# Designing a minibinder against a sensory transduction regulator

The target is a sensory transduction regulator from Sphingobacteriaceae.

Target sequence: MAKSATSKAHQKQLELIYNYLEEDGWSMAVQPPDTDNPYHRITADIDAEDDDSEVLWKIELSLMPITAANLTDVSIIQCFIPLANKFTTLLKPELFEMLVKINTNLPIVGFGFMDEFNLLYYKHNLMLPNNFTDTDGLILSESLAMIAYLISTFTTPIVQVATGLKTMRDSIAQMQHNNSFS

Starting binder: SLEKELKALLRKFLKQEEKEAKDNGIDIKLNVRVLRVETDDGDDWVIVTIALENFNTGERDIFVIVVQYDDKTSVQEIAEETAELFLDLEQ

Predicted structure:
Amino acid sequence: MAKSATSKAHQKQLELIYNYLEEDGWSMAVQPPDTDNPYHRITADIDAEDDDSEVLWKIELSLMPITAANLTDVSIIQCFIPLANKFTTLLKPELFEMLVKINTNLPIVGFGFMDEFNLLYYKHNLMLPNNFTDTDGLILSESLAMIAYLISTFTTPIVQVATGLKTMRDSIAQMQHNNSFS
Amino acid sequence: SLEKELKALLRKFLKQEEKEAKDNGIDIKLNVRVLRVETDDGDDWVIVTIALENFNTGERDIFVIVVQYDDKTSVQEIAEETAELFLDLEQ
């Protein structure tokens, strides 16, 4: 695949983000290039709480190639976390209702489901200046910390509803009892 | 523990898959992790979350597997059924 000048600029910007987040203490990784894309992709890895040698989640970071709306001074950074895509049991109507309910109460949004890929995910996009400063890095780092908290808090209740182990009502009630949901 | 027994079973199957691919001239490297094991309050279902990663492509599949059990079902039997369901979904 041929790469544009925008793709080169995005790669350099991802390198700045990588370096900032690594210096700020995030466990950063580079995903291998493929035959059609010689550039690396980056992730901020979240380790399992009870075993720091085991990666629980990978927050994929990418720059969206948006040319609409004359975005000349800003970039959109997508934070994307695949949460599950293979299920022995999946109650889609129950899952979709749960996702709407959970998302209504999140400080940053949100969880979703891509029907085409059978994929439960969390996604959040940030608009930051092309001239990346320490303030922009702080905003990104704090956003990743919030994302890590949200997926650690809500993924299990969502999966319990999706599989039929709990109803949405019972899952919500349990979270309210634990003070993790209003 | 279920997590330890399941991890051992899954790694054994993945090694066989890597060997079979290599015998056919395809060099792949796979990794599997058990991310989470949880039970319901009724103690008759377990949810096992498993990540399969292909190091050649960076592709990661995340499996949510529900297994029913009772007080007569051994940990080994739960691990074997979980591994069987994982392999069915991988295909």
């Amino acid at each position: 695949m041929a790469k544009s000048a925008t793709s080169k600029a995005h790669q350099k910007q991802l390198e700045l983000i990588y370096n900032y987040l690594e210096e700020d203490g995030w466990s950063m990784a580079v995903q291998p290039p493929d035959t059609d894309n010689p550039y690396h992709r980056i992730t901020a890895d979240i380790d399992a709480e009870d075993d720091d040698s085991e990666v629980l989640w990978k927050i994929e970071l990418s720059l969206m190639p948006i040319t609409a709306a004359n975005l000349t001074d800003v970039s959109i950074i997508q934070c994307f976390i695949p949460l599950a895509n293979k299920f022995t049991t999946l109650l889609k109507p129950e899952l979709f209702e749960m996702l709407v309910k959970i998302n209504t109460n999140l400080p940053i949004v949100g969880f979703g489901f891509m029907d085409e890929f059978n994929l439960l995910y969390y996604k959040h996009n940030l608009m930051l200046p092309n001239n990346f400063t320490d303030t922009d890095g702080l905003i990104l780092s704090e956003s990743l910390a919030m994302i890590a908290y949200l997926i650690s808090t809500f993924t299990t209740p969502i999966v319990q509803v999706a599989t039929g182990l709990k109803t949405m009502r019972d899952s919500i009630a349990q979270m309210q009892h634990n003070n993790s949901f209003s | 523990s279920l997590e330890k027994e399941l991890k051992a079973l899954l790694r054994k199957f993945l090694k066989q898959e890597e060997k079979e691919a290599k015998d056919n001239g395809i060099d792949i490297k796979l990794n599997v992790r058990v991310l989470r094991v949880e039970t319901d309050d009724g103690d008759d279902w377990v949810i096992v979350t498993i990540a399969l990663e292909n190091f050649n492509t960076g592709e990661r599949d995340i499996f949510v597997i529900v297994v029913q059990y009772d007080d007569k079902t051994s940990v080994q039997e739960i691990a074997e059924e979980t591994a069987e369901l994982f392999l069915d979904l991988e295909q």

Every structure and outcome here comes from computation, not from measurement.

## The binder's outer positions

Is the D88E variant worth pursuing for binding? Not for binding; the prediction is about the same as for the starting design, which remains the reference, meaning the best design so far. Binder position 88 lies in the second helix, where neither Asp nor the longer Glu makes steady contact with the target.

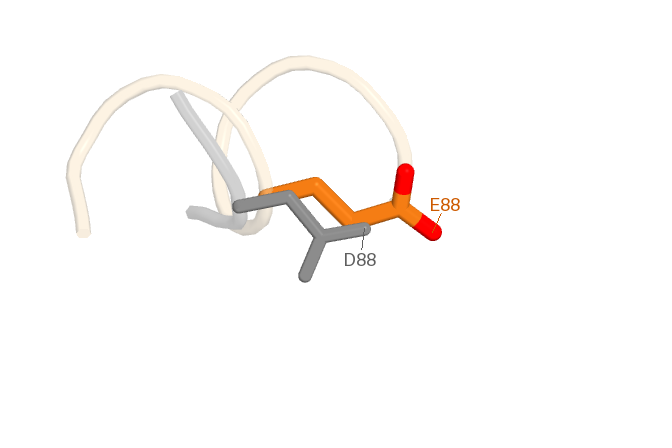
D88E, with the old side chain gray and the new one orange; target residues, blue in these close-ups, are too distant to appear. Only one of the repeated predictions is pictured each time, with dashes for its possible hydrogen bonds; the text counts only contacts that most of the models share.

Would you keep the L30N variant or drop it? Keep it; predicted binding improves, and it becomes the reference. Neither Leu30 nor Asn30, in the binder's first strand, steadily touches the target, so the effect is probably indirect. Elsewhere, binder Lys7 and Arg11 gain salt bridges to target Asp50 and Asp51, respectively. Binder Arg36 settles against target Leu56, while binder Ile47 leaves target Gln160.

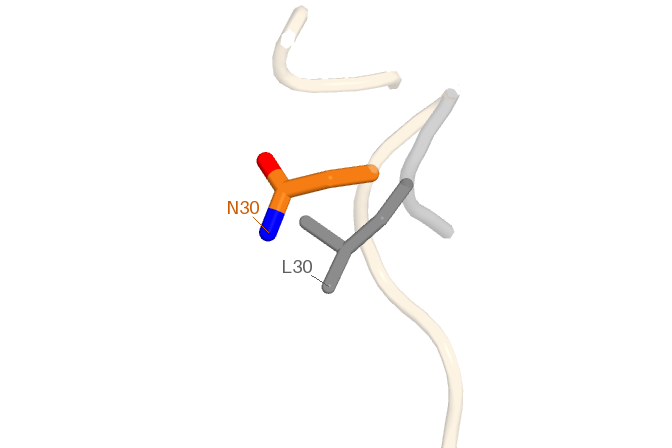
L30N, with no target residue near enough to draw.

Judge the S74T variant: does binding to the target drop? No, it holds steady in the model, and the reference stands. Thr adds a methyl group in a binder loop, but like Ser74 it finds no lasting partner on the target.

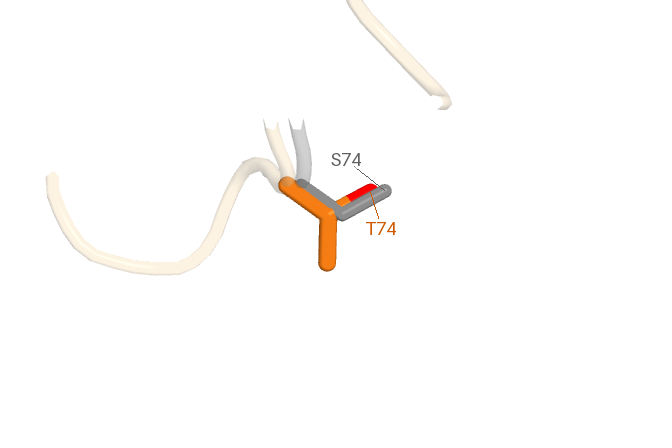
S74T, with no target residue in range.

## The binder's sheet and adjoining helices

Does E53L+L85S compromise recognition of the target? Yes, predicted recognition is compromised, and the pair is dropped. Glu53, in the binder's second strand, forms a salt bridge with target Lys58 that uncharged Leu cannot make. In the second helix, Leu85 rests against target Thr88, which the small Ser only grazes. Binder Gly58 also loses its backbone hydrogen bond to target Lys58. Either edit, or both, could be responsible.

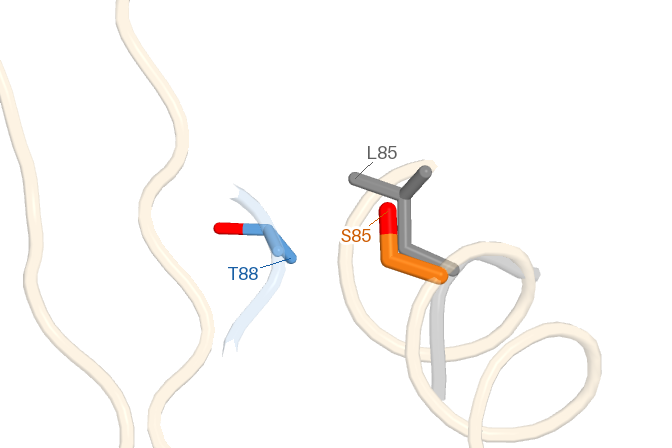
L85S beside target Thr88.

Would E17L+V64A be considered an affinity-maturing change? No, predicted affinity stays about flat, so neither edit is carried forward. Position 17, in the binder's first helix, has no steady target contact with either residue. In the third strand, Ala64 gives up the contact Val made with target Val159, but still touches target Phe87 and keeps its backbone hydrogen bonds to target Lys86 and Thr88. That strand pairing may matter more here than side-chain size.

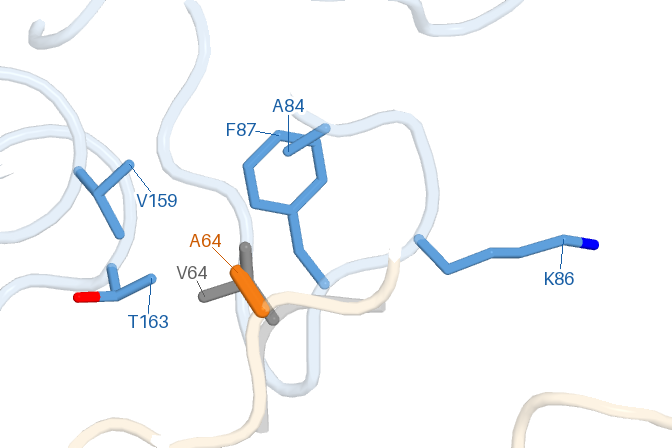
V64A among target Ala84, Lys86, Phe87, Val159 and Thr163.

Is the D61H+L89I variant worth pursuing for binding? No, it is predicted to bind far worse, and the reference stays. His61, in the binder's third strand, hydrogen-bonds to target Asn85 as Asp did. In the second helix, Leu89 lies against target Phe87 and Thr88, whereas Ile trades Phe87 for target Lys86. Binder Lys7 and Arg11 also switch acidic partners. Ile branches closer to the backbone and may fit less well, but this trial cannot separate that from the bulk and lost charge of His61.

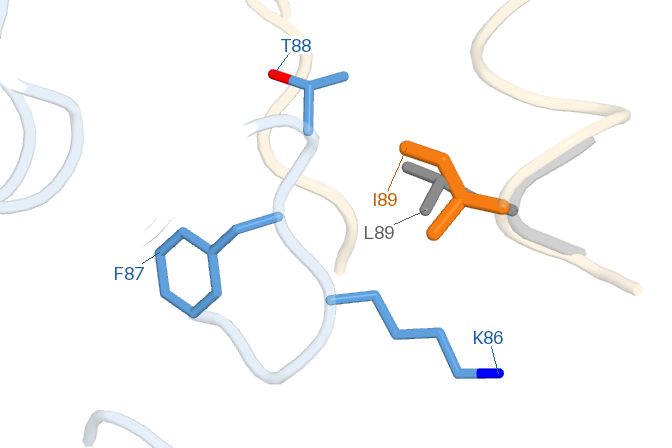
L89I beside target Lys86, Phe87 and Thr88.

## The first strand and the interface rim

Would you keep the E38L variant or drop it? Either way; predicted binding hardly shifts, and the reference keeps Glu38. This residue in the binder's first strand both touches and hydrogen-bonds to target Thr156. Leu retains only the nonpolar contact, which suggests that the hydrogen bond is dispensable.

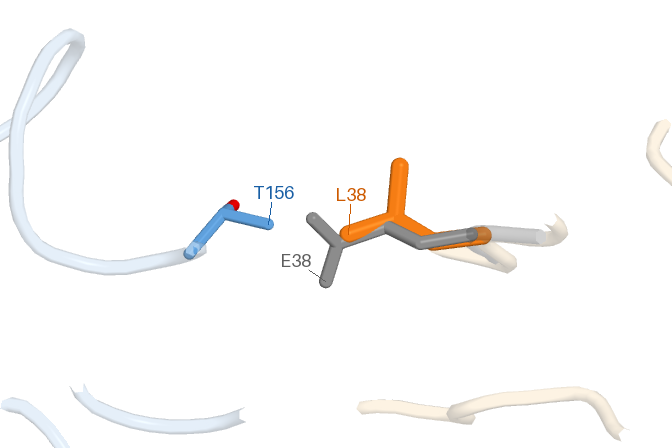
E38L next to target Thr156.

Judge the R33Q variant: does binding to the target drop? No, it is expected to hold steady, and the reference is unchanged. Arg33, in the binder's first strand, lies against target Glu54 and forms a salt bridge with it. Neutral Gln keeps the contact without the charge pair. Such a bridge may be worth little when water competes for both partners.

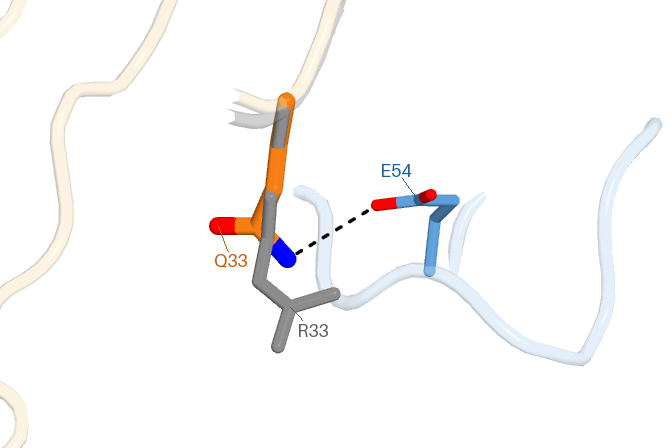
R33Q next to target Glu54.

Does Q76E+E90A compromise recognition of the target? No, modelled recognition is essentially unaffected, and the edits are set aside. One adds a negative charge to the binder's second helix and the other removes one, both at positions with no steady target contact. Binder Lys7 and Arg11 lose their bridges to target Asp50 and Asp51, and Arg11 pairs with target Glu54 instead, so these particular pairings appear replaceable.

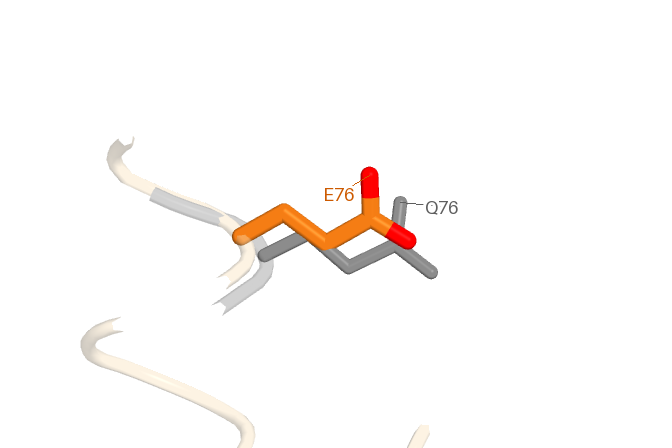
Q76E, with no target residue close enough to show.

Would N56Q+E59I be considered an affinity-maturing change? No, computed affinity stays roughly level, and the reference stands. Binder loop position 56 only brushes target Pro32, whether it is Asn or Gln. In the third strand, Ile59 removes a negative charge near target Asp34 and just reaches target Arg41. Relieving that repulsion brings no evident gain in this pair, perhaps because the contact is peripheral.

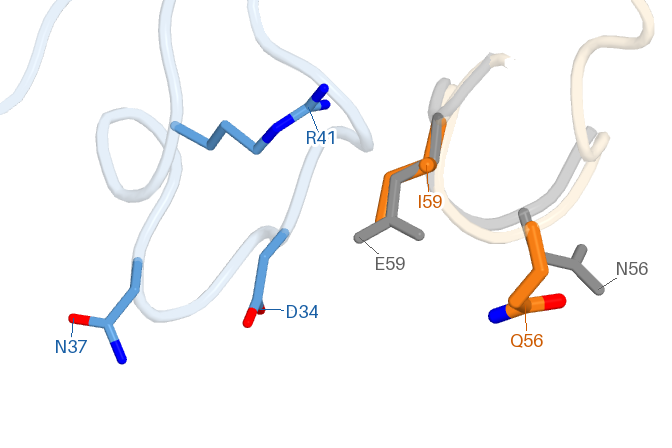
E59I and N56Q, with target Asp34, Asn37 and Arg41.

Is the L35K variant worth pursuing for binding? No, predicted binding is far worse, and the edit is discarded. Leu35, in the binder's first strand, lightly touches target Val55 and Leu56. Lys lies against Leu56 and even hydrogen-bonds to its backbone. However, binder Arg33 loses its packing against target Glu54, and hydrogen bonds vanish between binder Arg36 and target Thr156 and between binder Gly58 and target Lys58. A charge beside this nonpolar patch may be costly to shield from water and may unsettle its neighbours.

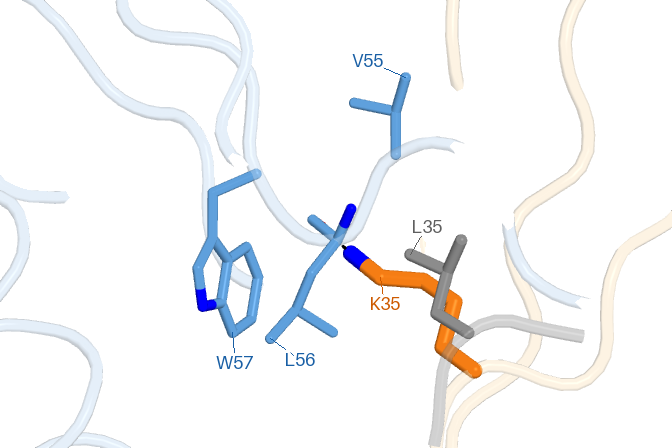
L35K beside target Val55, Leu56 and Trp57.

## Contacts with the target's loops

Would you keep the E53D+L89Y variant or drop it? Drop it; predicted binding suffers greatly. The shorter Asp53 preserves the binder's salt bridge to target Lys58. Binder Tyr89 lies against target Lys86 and Phe87 and hydrogen-bonds to the Phe87 backbone, but both it and binder Leu85 lose contact with target Thr88. The large ring may disrupt the helix's fit, although a contribution from E53D cannot be excluded.

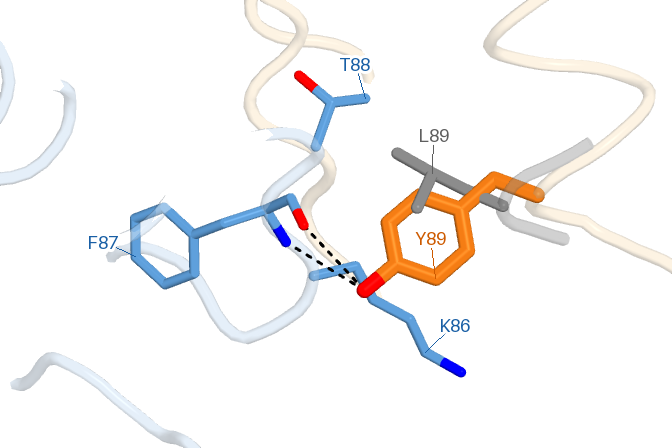
L89Y with target Lys86, Phe87 and Thr88.

Judge the D61N variant: does binding to the target drop? No, the prediction holds steady, and the reference keeps Asp61. Binder Asn61 is similar in size and maintains the hydrogen bond to target Asn85, so the negative charge seems unnecessary. This does not settle whether the larger His is tolerated.

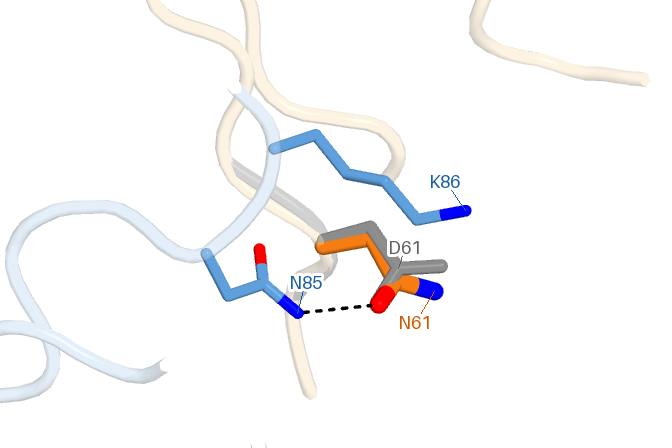
D61N near target Asn85 and Lys86.

Does L89K compromise recognition of the target? Yes, recognition is compromised in the model, so Leu89 stays. Binder Lys89 still touches target Thr88, but replaces packing against target Phe87 with a hydrogen bond to its backbone. This single edit shows that the position matters in its own right. Ile, Tyr and Lys each fail to pack against both Phe87 and Thr88 as Leu does, a plausible common reason why all three variants fall behind.

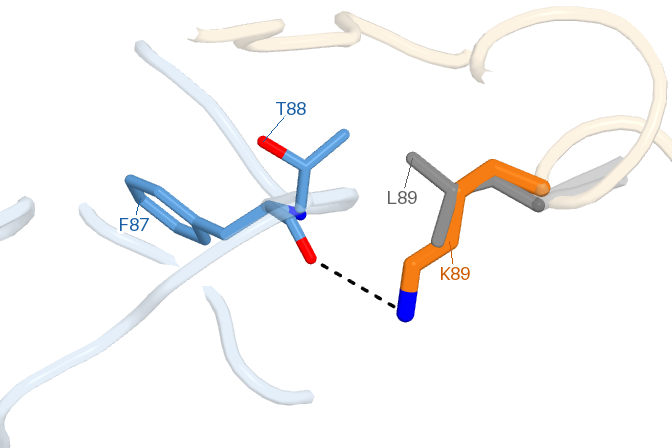
L89K near target Phe87 and Thr88.

Would D27T+R33Q be considered an affinity-maturing change? Yes, it matures predicted affinity and becomes the reference. Binder loop position 27 has no steady target contact as Asp or Thr, yet the binder shifts on the target. Its Gln33 now rests against target Leu56, where Arg33 engaged target Glu54. Glu54 instead meets binder Lys7, Arg11 and Asn31. Binder Arg36 lets go of target Leu56 and Thr156, and Lys7 leaves target Asp50.

Because R33Q alone changes little on the same reference, D27T appears to contribute, though whether it needs R33Q is untested. Removing its negative charge might ease the approach to the target's acidic loop, but no direct contact shows this.

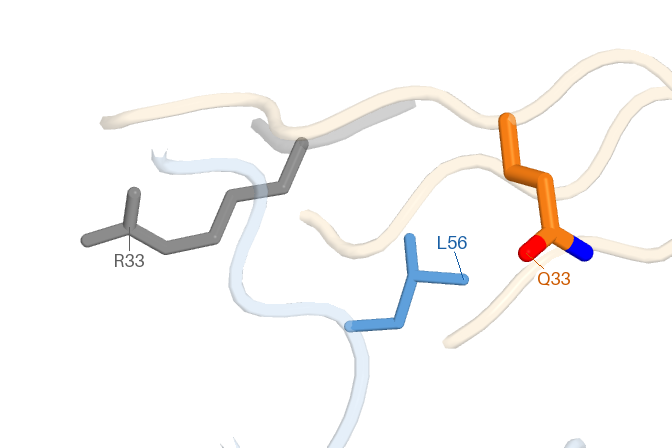
R33Q beside target Leu56, with the old binder overlaid on the new pose.

## The interface as a whole

The best design carries D27T+L30N+R33Q. It is predicted to bind far better than the starting design, and its interface is modelled with confidence.

Final binder: SLEKELKALLRKFLKQEEKEAKDNGITIKNNVQVLRVETDDGDDWVIVTIALENFNTGERDIFVIVVQYDDKTSVQEIAEETAELFLDLEQ

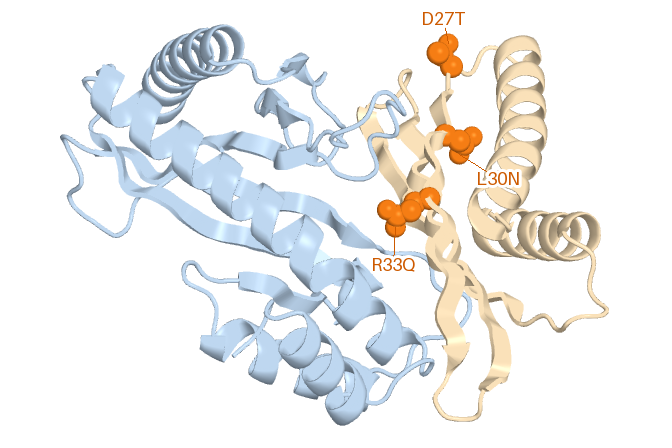
The final complex, with the target pale blue, the binder pale orange and the side chains that differ from the start as orange spheres.

The predictions favor a binder whose third strand pairs, through the backbones of Ile62, Val64 and Val66, with the target from Asn85 to Thr88. Beside this pairing they favor nonpolar side chains. Binder Ile62 covers target Pro82, Leu83 and Ala84, while binder Val37, Trp45, Ile47, Val64 and Val66 share the patch formed by target Val159, Gln160, Thr163 and Leu165. Most of these positions are never varied, so their roles are inferred from the structure.

The clearest preferences are for Leu at binder positions 35 and 89. In the final pose, the first touches target Thr156 and the second spans target Lys86, Phe87 and Thr88. Lys is disfavored at both, even though it adds a hydrogen bond. Ile and Tyr at 89 are suspect, though tested only alongside other edits. The predictions also argue against giving up both the acid at binder position 53, facing target Lys58, and the Leu at 85, against target Thr88.

Binder position 61 accepts Asp or Asn as a partner for target Asn85, position 38 tolerates Leu, and position 64 appears to tolerate Ala. Around target Glu54, the favored arrangement has positive charges at binder positions 7 and 11, with neutral polar residues at 27, 30 and 33. Positions 27 and 30 make no steady target contact, so the predictions also reward looking beyond the residues that touch the target.